Nanobody mutants against Tetrahymena dynein light chain Tctex-type 1

The starting design is a 124-residue nanobody that uses all three of its CDR loops to contact dynein light chain Tctex-type 1 from Tetrahymena thermophila. Every structure and every effect on binding described here comes from computation, not measurement.

Target sequence: MGDTDKEYISEEVQKAIDDSVKQVFGIKDDSSQVTITYNKDKVNLWTQQIIDYTIRGLNKLGKHFKYCVTAILQQTNHAGISVQITAYQDTNTDGSLIQCYEINDIYAIVSVFAMAV

Starting nanobody: QVQLQESGGGLVQAGGSLRLSCAASEHISSIRSVGWFRQAPGKEREFVAAIIKFINKTYYADSVKGRFTISRDNAKRTQYLQMSSLKPEDTAVYYCAAQRRASYSLSEERIDYWGQGTQVTVSS

In silico complex, binder last:
């Protein structure tokens, strides 16, 4: 096991989040139609699924991190939102990423903070 | 801050070809989608082509399918629009566009960065 198993690589984290959002919303490579729209009866389930799939994807990387994953799903009408993340951290080893998605009238904000252990 | 700079526009005869370039400043990796829009005098700006990184797809407006090709050179941080079989109705100002929010499409309302535009004129 080399030092690279503690290396934060934002592209790996971005891919884990992308894959999770695609899976939850049923987005495929050549989706000419994505019909999913905001649904208050399903949004809690979708939020939980995005977090769960993201954590599972991150854990499959086999790296020595603890992860904190958050997700916010919002209907895009009427209001702005600002989301920031910070922590008391070691900037040499730790990393974070916030990814924003807009799928029809759904705005999804997924954040990951990775702390090397 | 990301800045987009188009080049390659000009005057061309109908049936001819042009290649437009769009160079981005540093931080191109933070951009999730890139594309081209165009606006003819007196018309609304319309979509031309896009590369959507989130789903690894390219899209074209019906009016340009088979004639235009969007591509990207990651090493040069540059996107291209290769235009062939040009028609007088392709005359417009062409704008490079970039979007930070991931989506399955490129939407004018979600564009974070616009180029200043380059004129393409196709004479008959």
């Amino acid at each position: 096991m080399g030092d690279t198993d503690k290396e934060y690589i934002s592209e790996e984290v971005q891919k884990a989040i992308d894959d999770s959002v695609k899976q939850v919303f049923g987005i495929k490579d050549d989706s000419s139609q994505v019909t999913i729209t905001y649904n208050k009866d399903k949004v809690n389930l979708w939020t939980q699924q995005i977090i769960d799939y993201t954590i599972r994807g991150l854990n499959k990387l086999g790296k020595h991190f603890k992860y904190c994953v958050t997700a916010i799903l919002q209907q895009t009408n009427h209001a702005g939102i600002s989301v920031q993340i910070t922590a008391y951290q070691d900037t040499n080893t730790d990393g974070s990423l916030i990814q924003c998605y807009e799928i029809n009238d759904i705005y999804a904000i997924v954040s990951v903070f990775a702390m090397a252990v | 801050q990301v800045q987009l700079q188009e080049s390659g526009g000009g005057l061309v005869q109908a049936g001819g070809s042009l290649r437009l370039s769009c160079a981005a400043s540093e931080h191109i990796s933070s951009i999730r989608s890139v594309g081209w829009f165009r606006q003819a005098p007196g018309k609304e700006r319309e979509f031309v082509a896009a590369i959507i990184k989130f789903i690894n797809k390219t899209y074209y407006a019906d009016s340009v399918k088979g004639r235009f090709t969007i591509s990207r050179d990651n090493a040069k941080r540059t996107q291209y629009l290769q235009m062939s079989s040009l028609k007088p109705e392709d005359t417009a100002v062409y704008y490079c566009a970039a979007q930070r929010r991931a989506s399955y499409s490129l939407s004018e309302e979600r564009i974070d960065y616009w180029g200043q535009g380059t004129q393409v004129t196709v004479s008959s």

Residues are numbered sequentially along each chain, not by an antibody scheme. In CDR1, the binder's Arg32 lies against the target's Gln14, forms a salt bridge with Asp18 and hydrogen bonds to Gln99. In CDR2, Phe54 rests among the target's Asp18, Lys22, Ile27 and Tyr101, where helix, loop and strand meet. CDR3 runs along that strand, with the backbone of the binder's Ala102 hydrogen bonded to the backbone of the target's Cys100 and Glu102. Each mutant is compared with the reference, the best design so far, which is initially this one.

1. Changing alanine 102 to serine in CDR3 makes a better binder than the reference: agree or disagree? Disagree; predicted binding is about equal. Serine keeps alanine's backbone hydrogen bonds to the target's Cys100 and Glu102, and its contact with Tyr101. Those bonds need no particular side chain, which may explain why an added hydroxyl matters so little. The change is not kept.

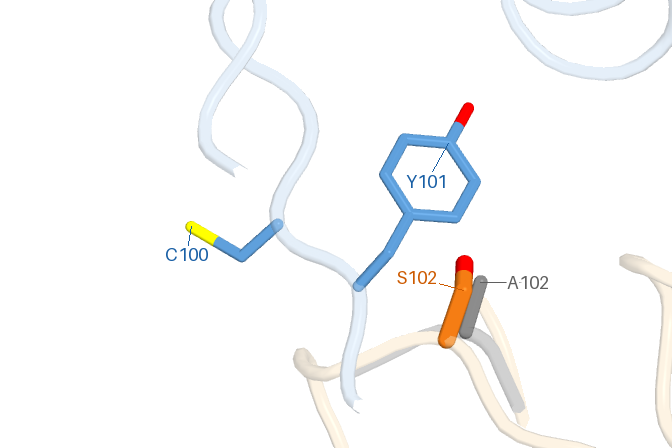
Alanine 102 to serine beside the target's Cys100 and Tyr101, with the old side chain gray, the new one orange and target residues blue. In every panel, a dashed line is a polar contact in that particular model; some don't hold up in repeat predictions, and the text doesn't count them.

2. Do phenylalanine 54 to isoleucine and serine 103 to glutamine, made together, leave binding unchanged? No, predicted binding falls sharply. The mutant cannot be placed on the target with confidence. In the reference, the Phe54 ring touches the target's Asp18, Lys22, Ile27 and Tyr101, while Ser103 hydrogen bonds to the backbone of the target's Glu102. Losing a flat ring or lengthening a small side chain could each be responsible, and this pair cannot separate them. Both are dropped.

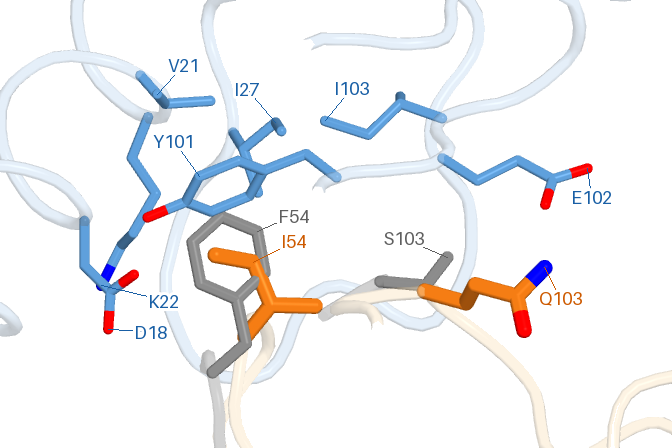
Phenylalanine 54 to isoleucine and serine 103 to glutamine, with target residues including Lys22, Ile27, Tyr101 and Glu102.

3. Compare the arginine 101 to isoleucine mutant with the reference: which binds more tightly? The mutant does, by prediction. This CDR3 arginine forms a salt bridge with the target's Glu102 and touches Tyr107. Isoleucine gives up the bridge but lies against the target's Cys100, Tyr101, Glu102 and Tyr107. A compact hydrophobic group covering the strand seems worth more here than the charge pair. Elsewhere, the binder's Asn56 gains contact with the target's Asp29, while Ser103 loses its hydrogen bond. This mutant becomes the reference.

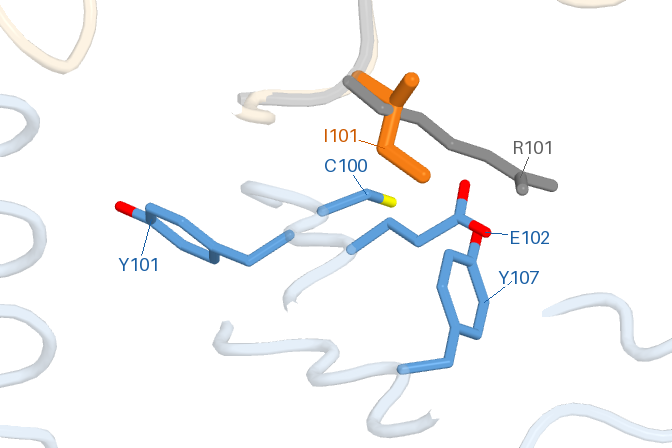
Arginine 101 to isoleucine, with the target's Cys100, Tyr101, Glu102 and Tyr107.

4. With phenylalanine 54 changed to histidine, is the nanobody a weaker or stronger partner? Much weaker, the model suggests. No reliable complex emerges. Histidine is also a flat ring, but it is smaller and more polar, so it probably suits the target's Ile27, Tyr101 and the hydrocarbon stem of Lys22 less well. Phe54 stays.

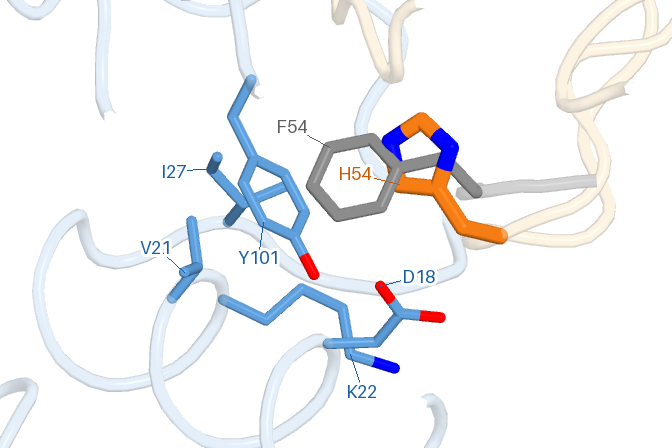
Phenylalanine 54 to histidine, with the target's Asp18, Val21, Lys22, Ile27 and Tyr101.

5. Does lysine 53 to isoleucine, in CDR2, leave binding intact? Yes, predicted binding is essentially untouched. Neither side chain holds a lasting contact with the target, which probably explains why removing the charge has so little effect. Elsewhere, the binder's Tyr104 gains contact with the target's Ile103, and Asn56 loses a hydrogen bond to the target's Asp29. The reference stands.

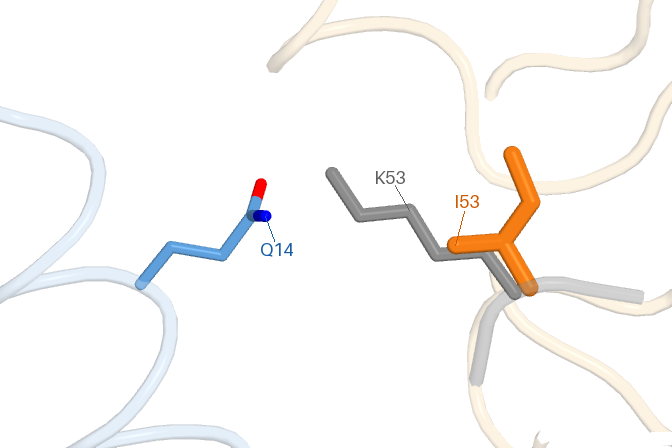
Lysine 53 to isoleucine, with the target's Gln14.

6. Suppose arginine 100 in CDR3 were changed to serine: would the nanobody become a poorer binder? No, it is expected to be about as good as before. Both residues only graze the target's Cys100, so the long charged side chain seems to contribute little. The binder's Ser103 regains its hydrogen bond without evident benefit. The change is not carried forward.

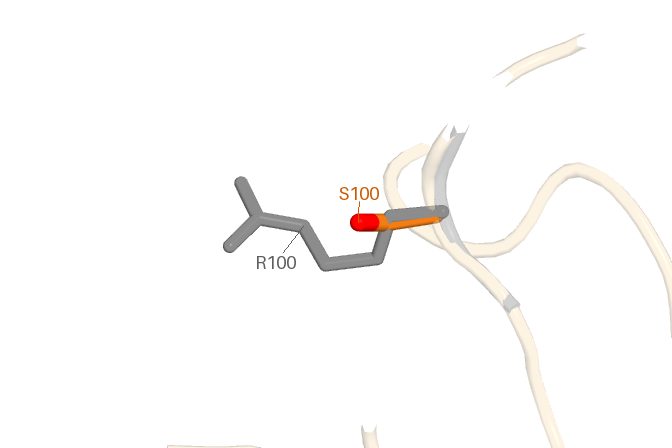
Arginine 100 to serine, with no target residue close enough to be drawn.

7. Combining phenylalanine 54 to tryptophan with alanine 102 to glutamate makes a better binder: agree or disagree? Agree, it is predicted to bind better. Trp54 keeps the backbone hydrogen bond to the target's Lys22 and sets a larger ring against Lys22, Ile27 and Tyr101. The binder's new Glu102 preserves the backbone pairing with the strand and adds a hydrogen bond to the target's Gln99, as Arg32 loses its own. Either the broader ring or the new bond could help, and neither is tested alone. Both enter the reference.

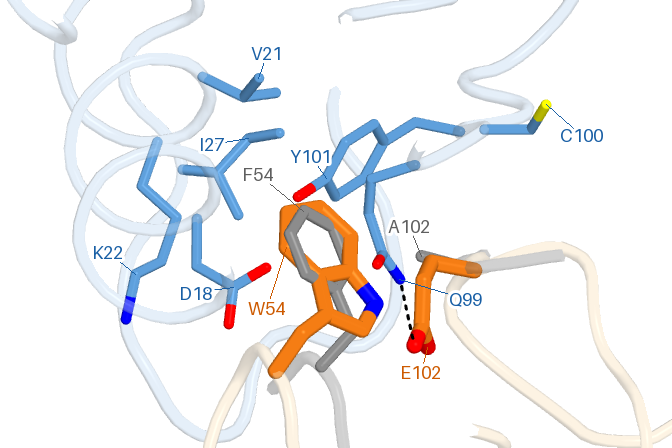
Phenylalanine 54 to tryptophan and alanine 102 to glutamate, with target residues including Lys22, Ile27, Gln99 and Tyr101.

8. Does tyrosine 104 to leucine, in CDR3, leave binding unchanged? No, computed binding goes up. Tyrosine lies along the target's Ser31, Ser32, Gln33 and Ile103, whereas leucine meets Gln33, Val34 and Ile103. The contact shifts from polar serines toward hydrophobic side chains, which plausibly suits leucine. In CDR2, Trp54 now reaches the target's Val21 and Lys57 touches the target's Ser31, though the binder's Arg110 loses a salt bridge to the target's Glu102. Leu104 joins the reference.

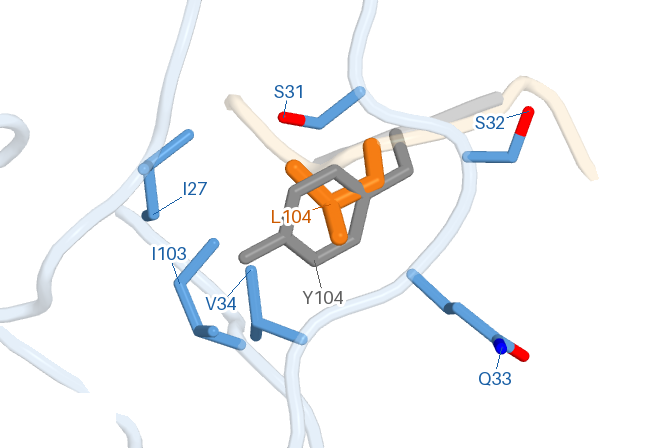
Tyrosine 104 to leucine, with target residues including Ser31, Ser32, Gln33, Val34 and Ile103.

9. Which binds more tightly, the isoleucine 55 to asparagine mutant or the reference? The reference, by a wide predicted margin. Ile55 in CDR2 leans on the target's Lys22, and its backbone hydrogen bonds to that of the target's Asp30. The mutant finds no dependable position on the target. Asparagine could in principle make the same backbone bond, so the likelier loss is the hydrophobic contact or the loop shape that isoleucine supports. Ile55 stays.

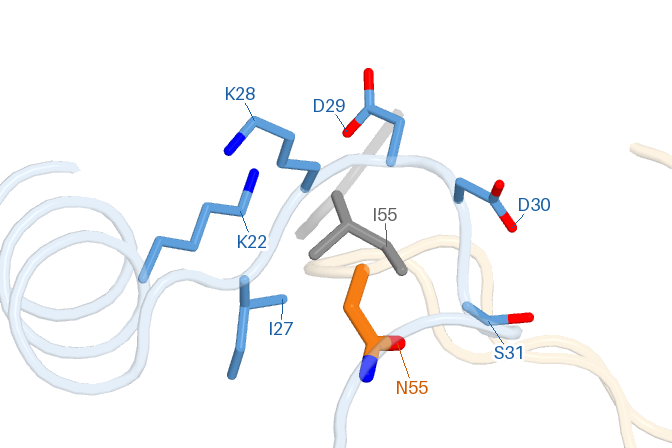
Isoleucine 55 to asparagine, with the target's Lys22 and Ile27 through Ser31.

10. Is the arginine 32 to leucine mutant a weaker or stronger partner? Far weaker, it appears from the prediction. Leucine still touches the target's Gln14 but cannot form the salt bridge with Asp18. The binder's Lys57 also loses its hold on the target's Asp30 and Ser31. Nonpolar contact with this helix seems a poor substitute for the charge pair. The change is discarded.

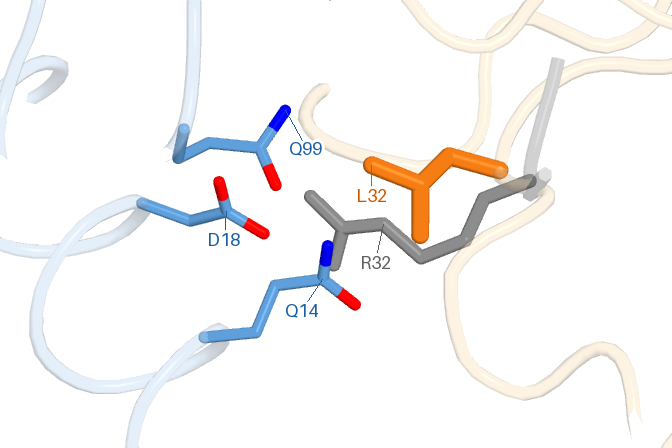
Arginine 32 to leucine, with the target's Gln14, Asp18 and Gln99.

11. Does arginine 32 to asparagine leave binding intact? No, it is predicted to impair binding severely. Asparagine hydrogen bonds to the target's Gln14, but the bridge to Asp18 is gone. The binder's Glu102 now sits close to Asp18, putting like charges together. Arg32 may therefore both grip the aspartate and offset the binder's own nearby acid. It is retained.

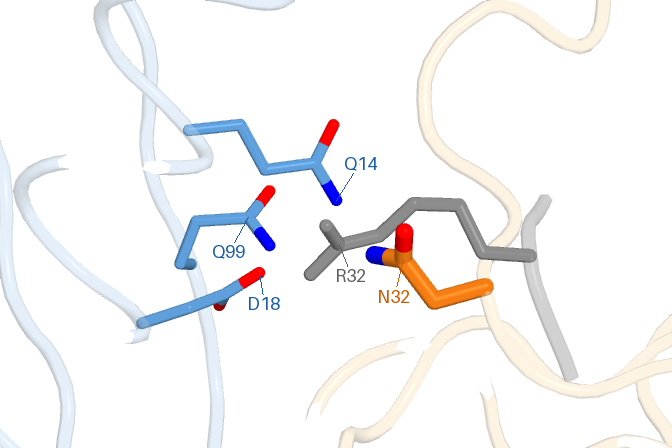
Arginine 32 to asparagine, with the target's Gln14, Asp18 and Gln99.

12. If arginine 32 were changed to glycine, would this be a poorer binder? Yes, a much poorer one in the model. With no side chain, the position makes no stable contact with the target. The binder's Glu102 again lies near the target's Asp18, and Lys57 and Leu104 lose contacts with the target's loop, suggesting that the disturbance spreads beyond CDR1. The reference is unchanged.

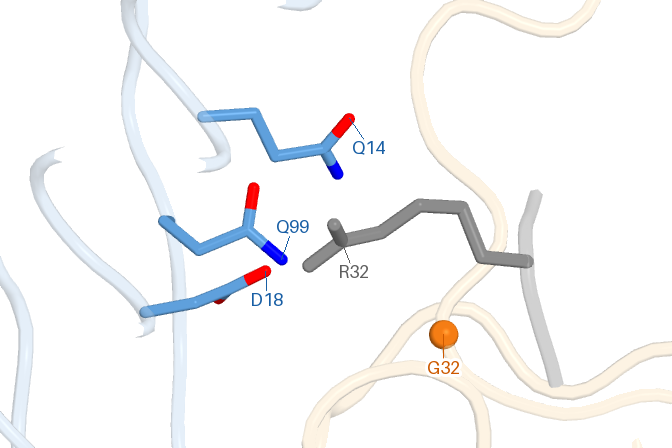
Arginine 32 to glycine, with the target's Gln14, Asp18 and Gln99.

13. Changing arginine 32 to threonine improves on the reference: agree or disagree? Disagree; it is predicted to bind far worse. The complex is too uncertain for its contacts to be read. Threonine is short and neutral, so it presumably cannot replace arginine's reach to the target's Asp18. The change is dropped.

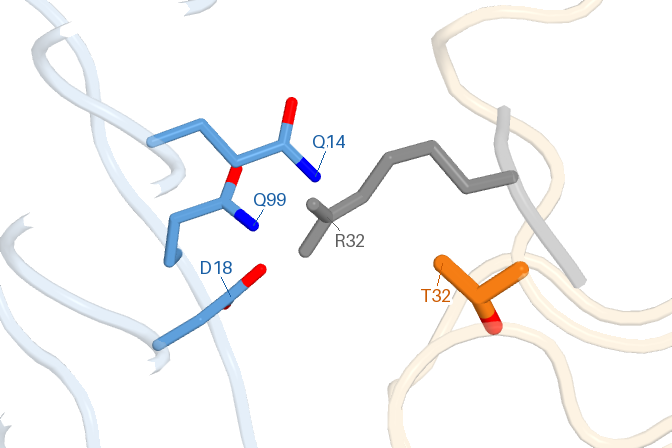
Arginine 32 to threonine, with the target's Gln14, Asp18 and Gln99.

14. Do serine 30 to arginine and leucine 104 to isoleucine together leave binding unchanged? Yes, predicted binding is about the same. Position 30 in CDR1 only brushes the target's Gln14 with either residue. Ile104 keeps leucine's contacts with the target's Gln33 and Val34, though not Ile103. A peripheral change and a swap between similar hydrophobic residues both seem tolerable, although opposing effects could cancel. Neither is kept.

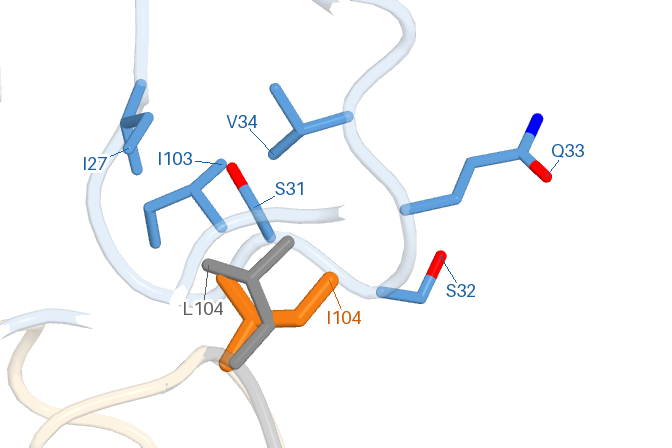
Leucine 104 to isoleucine, with target residues including Gln33, Val34 and Ile103.

15. Compare the reference with a mutant carrying arginine 32 to lysine and lysine 57 to asparagine: which binds more tightly? The reference does, and the computed gap is large. Lys32 keeps a positive charge but hydrogen bonds to the target's Gln14 and Gln99 instead of bridging to Asp18, which again has the binder's Glu102 close by. Asn57 still touches the target's Asp30 but loses lysine's contact and hydrogen bond with Ser31. The missing bridge fits the other results at position 32, but either change could contribute. Both are discarded.

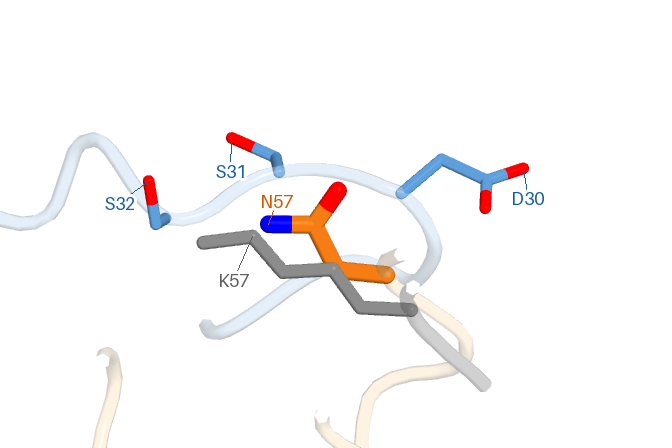
Lysine 57 to asparagine, with the target's Asp30, Ser31 and Ser32.

16. Does leucine 104 to glycine give a weaker or stronger partner? A far weaker one, according to the model. No convincing binding arrangement is found. Glycine leaves nothing to lie against the target's Gln33, Val34 and Ile103, and it may also loosen CDR3. Tyrosine, leucine and isoleucine all supply the bulk that this position seems to need. Leu104 stays.

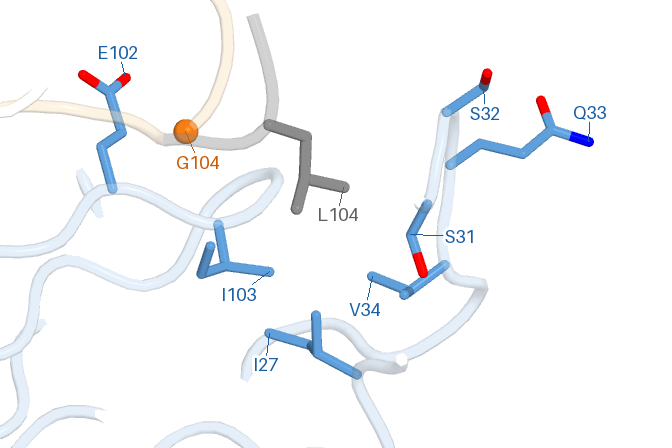
Leucine 104 to glycine, overlaid on the reference's pose, with target residues including Gln33, Val34 and Ile103.

17. Does tryptophan 54 to glutamate leave binding intact? No, predicted binding is badly impaired. The mutant has no trustworthy placement. In the reference, the ring spans the target's Asp18, Val21, Lys22, Ile27, Tyr101 and Ile103. Glutamate would put a negative charge in this largely hydrophobic patch, near Asp18, and any attraction to Lys22 apparently fails to compensate. Trp54 is retained.

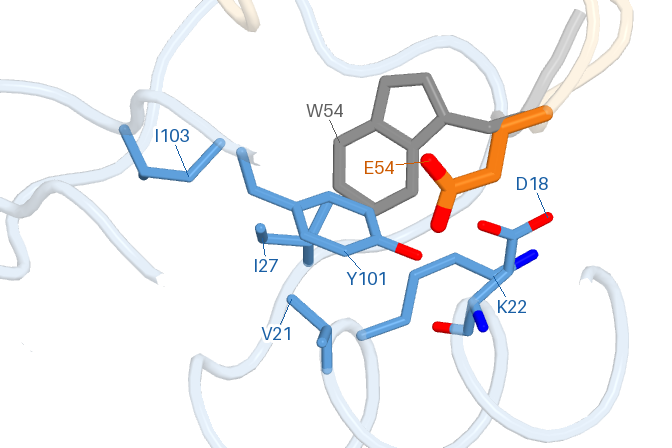
Tryptophan 54 to glutamate, overlaid on the reference's pose, with the target's Asp18, Val21, Lys22, Ile27, Tyr101 and Ile103.

18. Suppose serine 103 were changed to histidine: would the nanobody become a poorer binder? Yes, it is expected to be far poorer. The bound position becomes uncertain. Serine's hydrogen bond to the backbone of the target's Glu102 comes and goes in well-scoring mutants, so its loss alone is an unlikely explanation. A larger side chain may simply not fit against the strand, which would also be consistent with the glutamine in mutant 2. Ser103 stays.

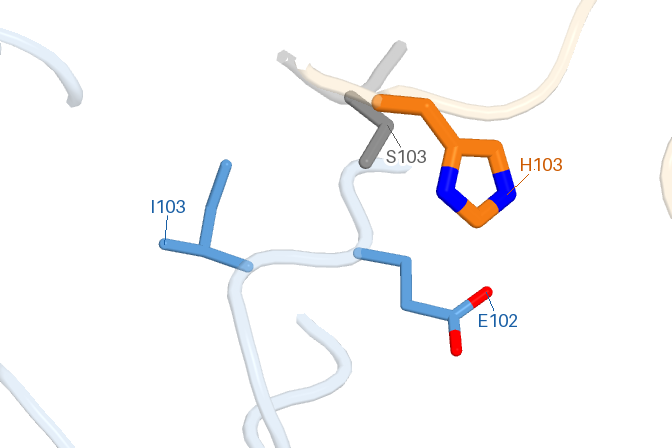
Serine 103 to histidine, overlaid on the reference's pose, with the target's Glu102 and Ile103.

The best design overall is mutant 8, which is predicted to bind far better than the starting nanobody and has a confidently modelled interface. It carries arginine 101 to isoleucine, phenylalanine 54 to tryptophan, alanine 102 to glutamate and tyrosine 104 to leucine.

Final nanobody: QVQLQESGGGLVQAGGSLRLSCAASEHISSIRSVGWFRQAPGKEREFVAAIIKWINKTYYADSVKGRFTISRDNAKRTQYLQMSSLKPEDTAVYYCAAQRIESLSLSEERIDYWGQGTQVTVSS

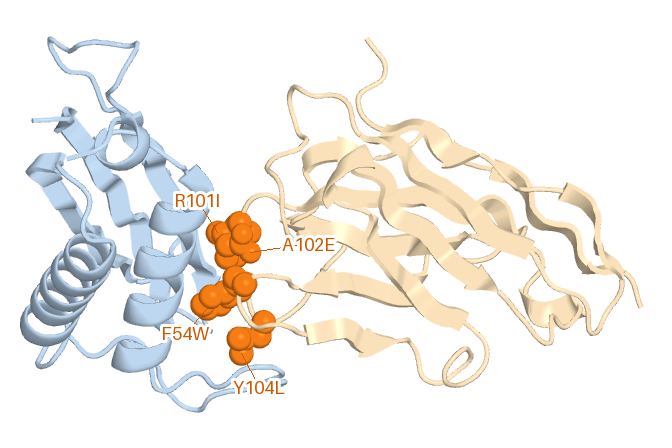
The whole final complex, with the target pale blue, the binder pale orange and the side chains that differ from the start as orange spheres.

Against this target, the predictions favor a large, hydrophobic aromatic ring at binder position 54, set among the target's Val21, Lys22, Ile27 and Tyr101. Beside it, they favor Ile55 against the target's Lys22, with Asn56 and Lys57 following the target's loop from Asp29 to Ser31. At position 32 they favor arginine, paired with the target's Asp18.

In CDR3, they favor isoleucine at 101 over the target's strand, backbone pairing at 102, a small serine at 103, and a branched hydrophobic side chain at 104 against the target's Val34. Positions 53 and 100, and probably 30, offer more freedom. The changes to avoid are polar or charged residues at 54, asparagine at 55, bulk at 103, glycine at 104, and any replacement of Arg32 that leaves the target's Asp18 without its partner.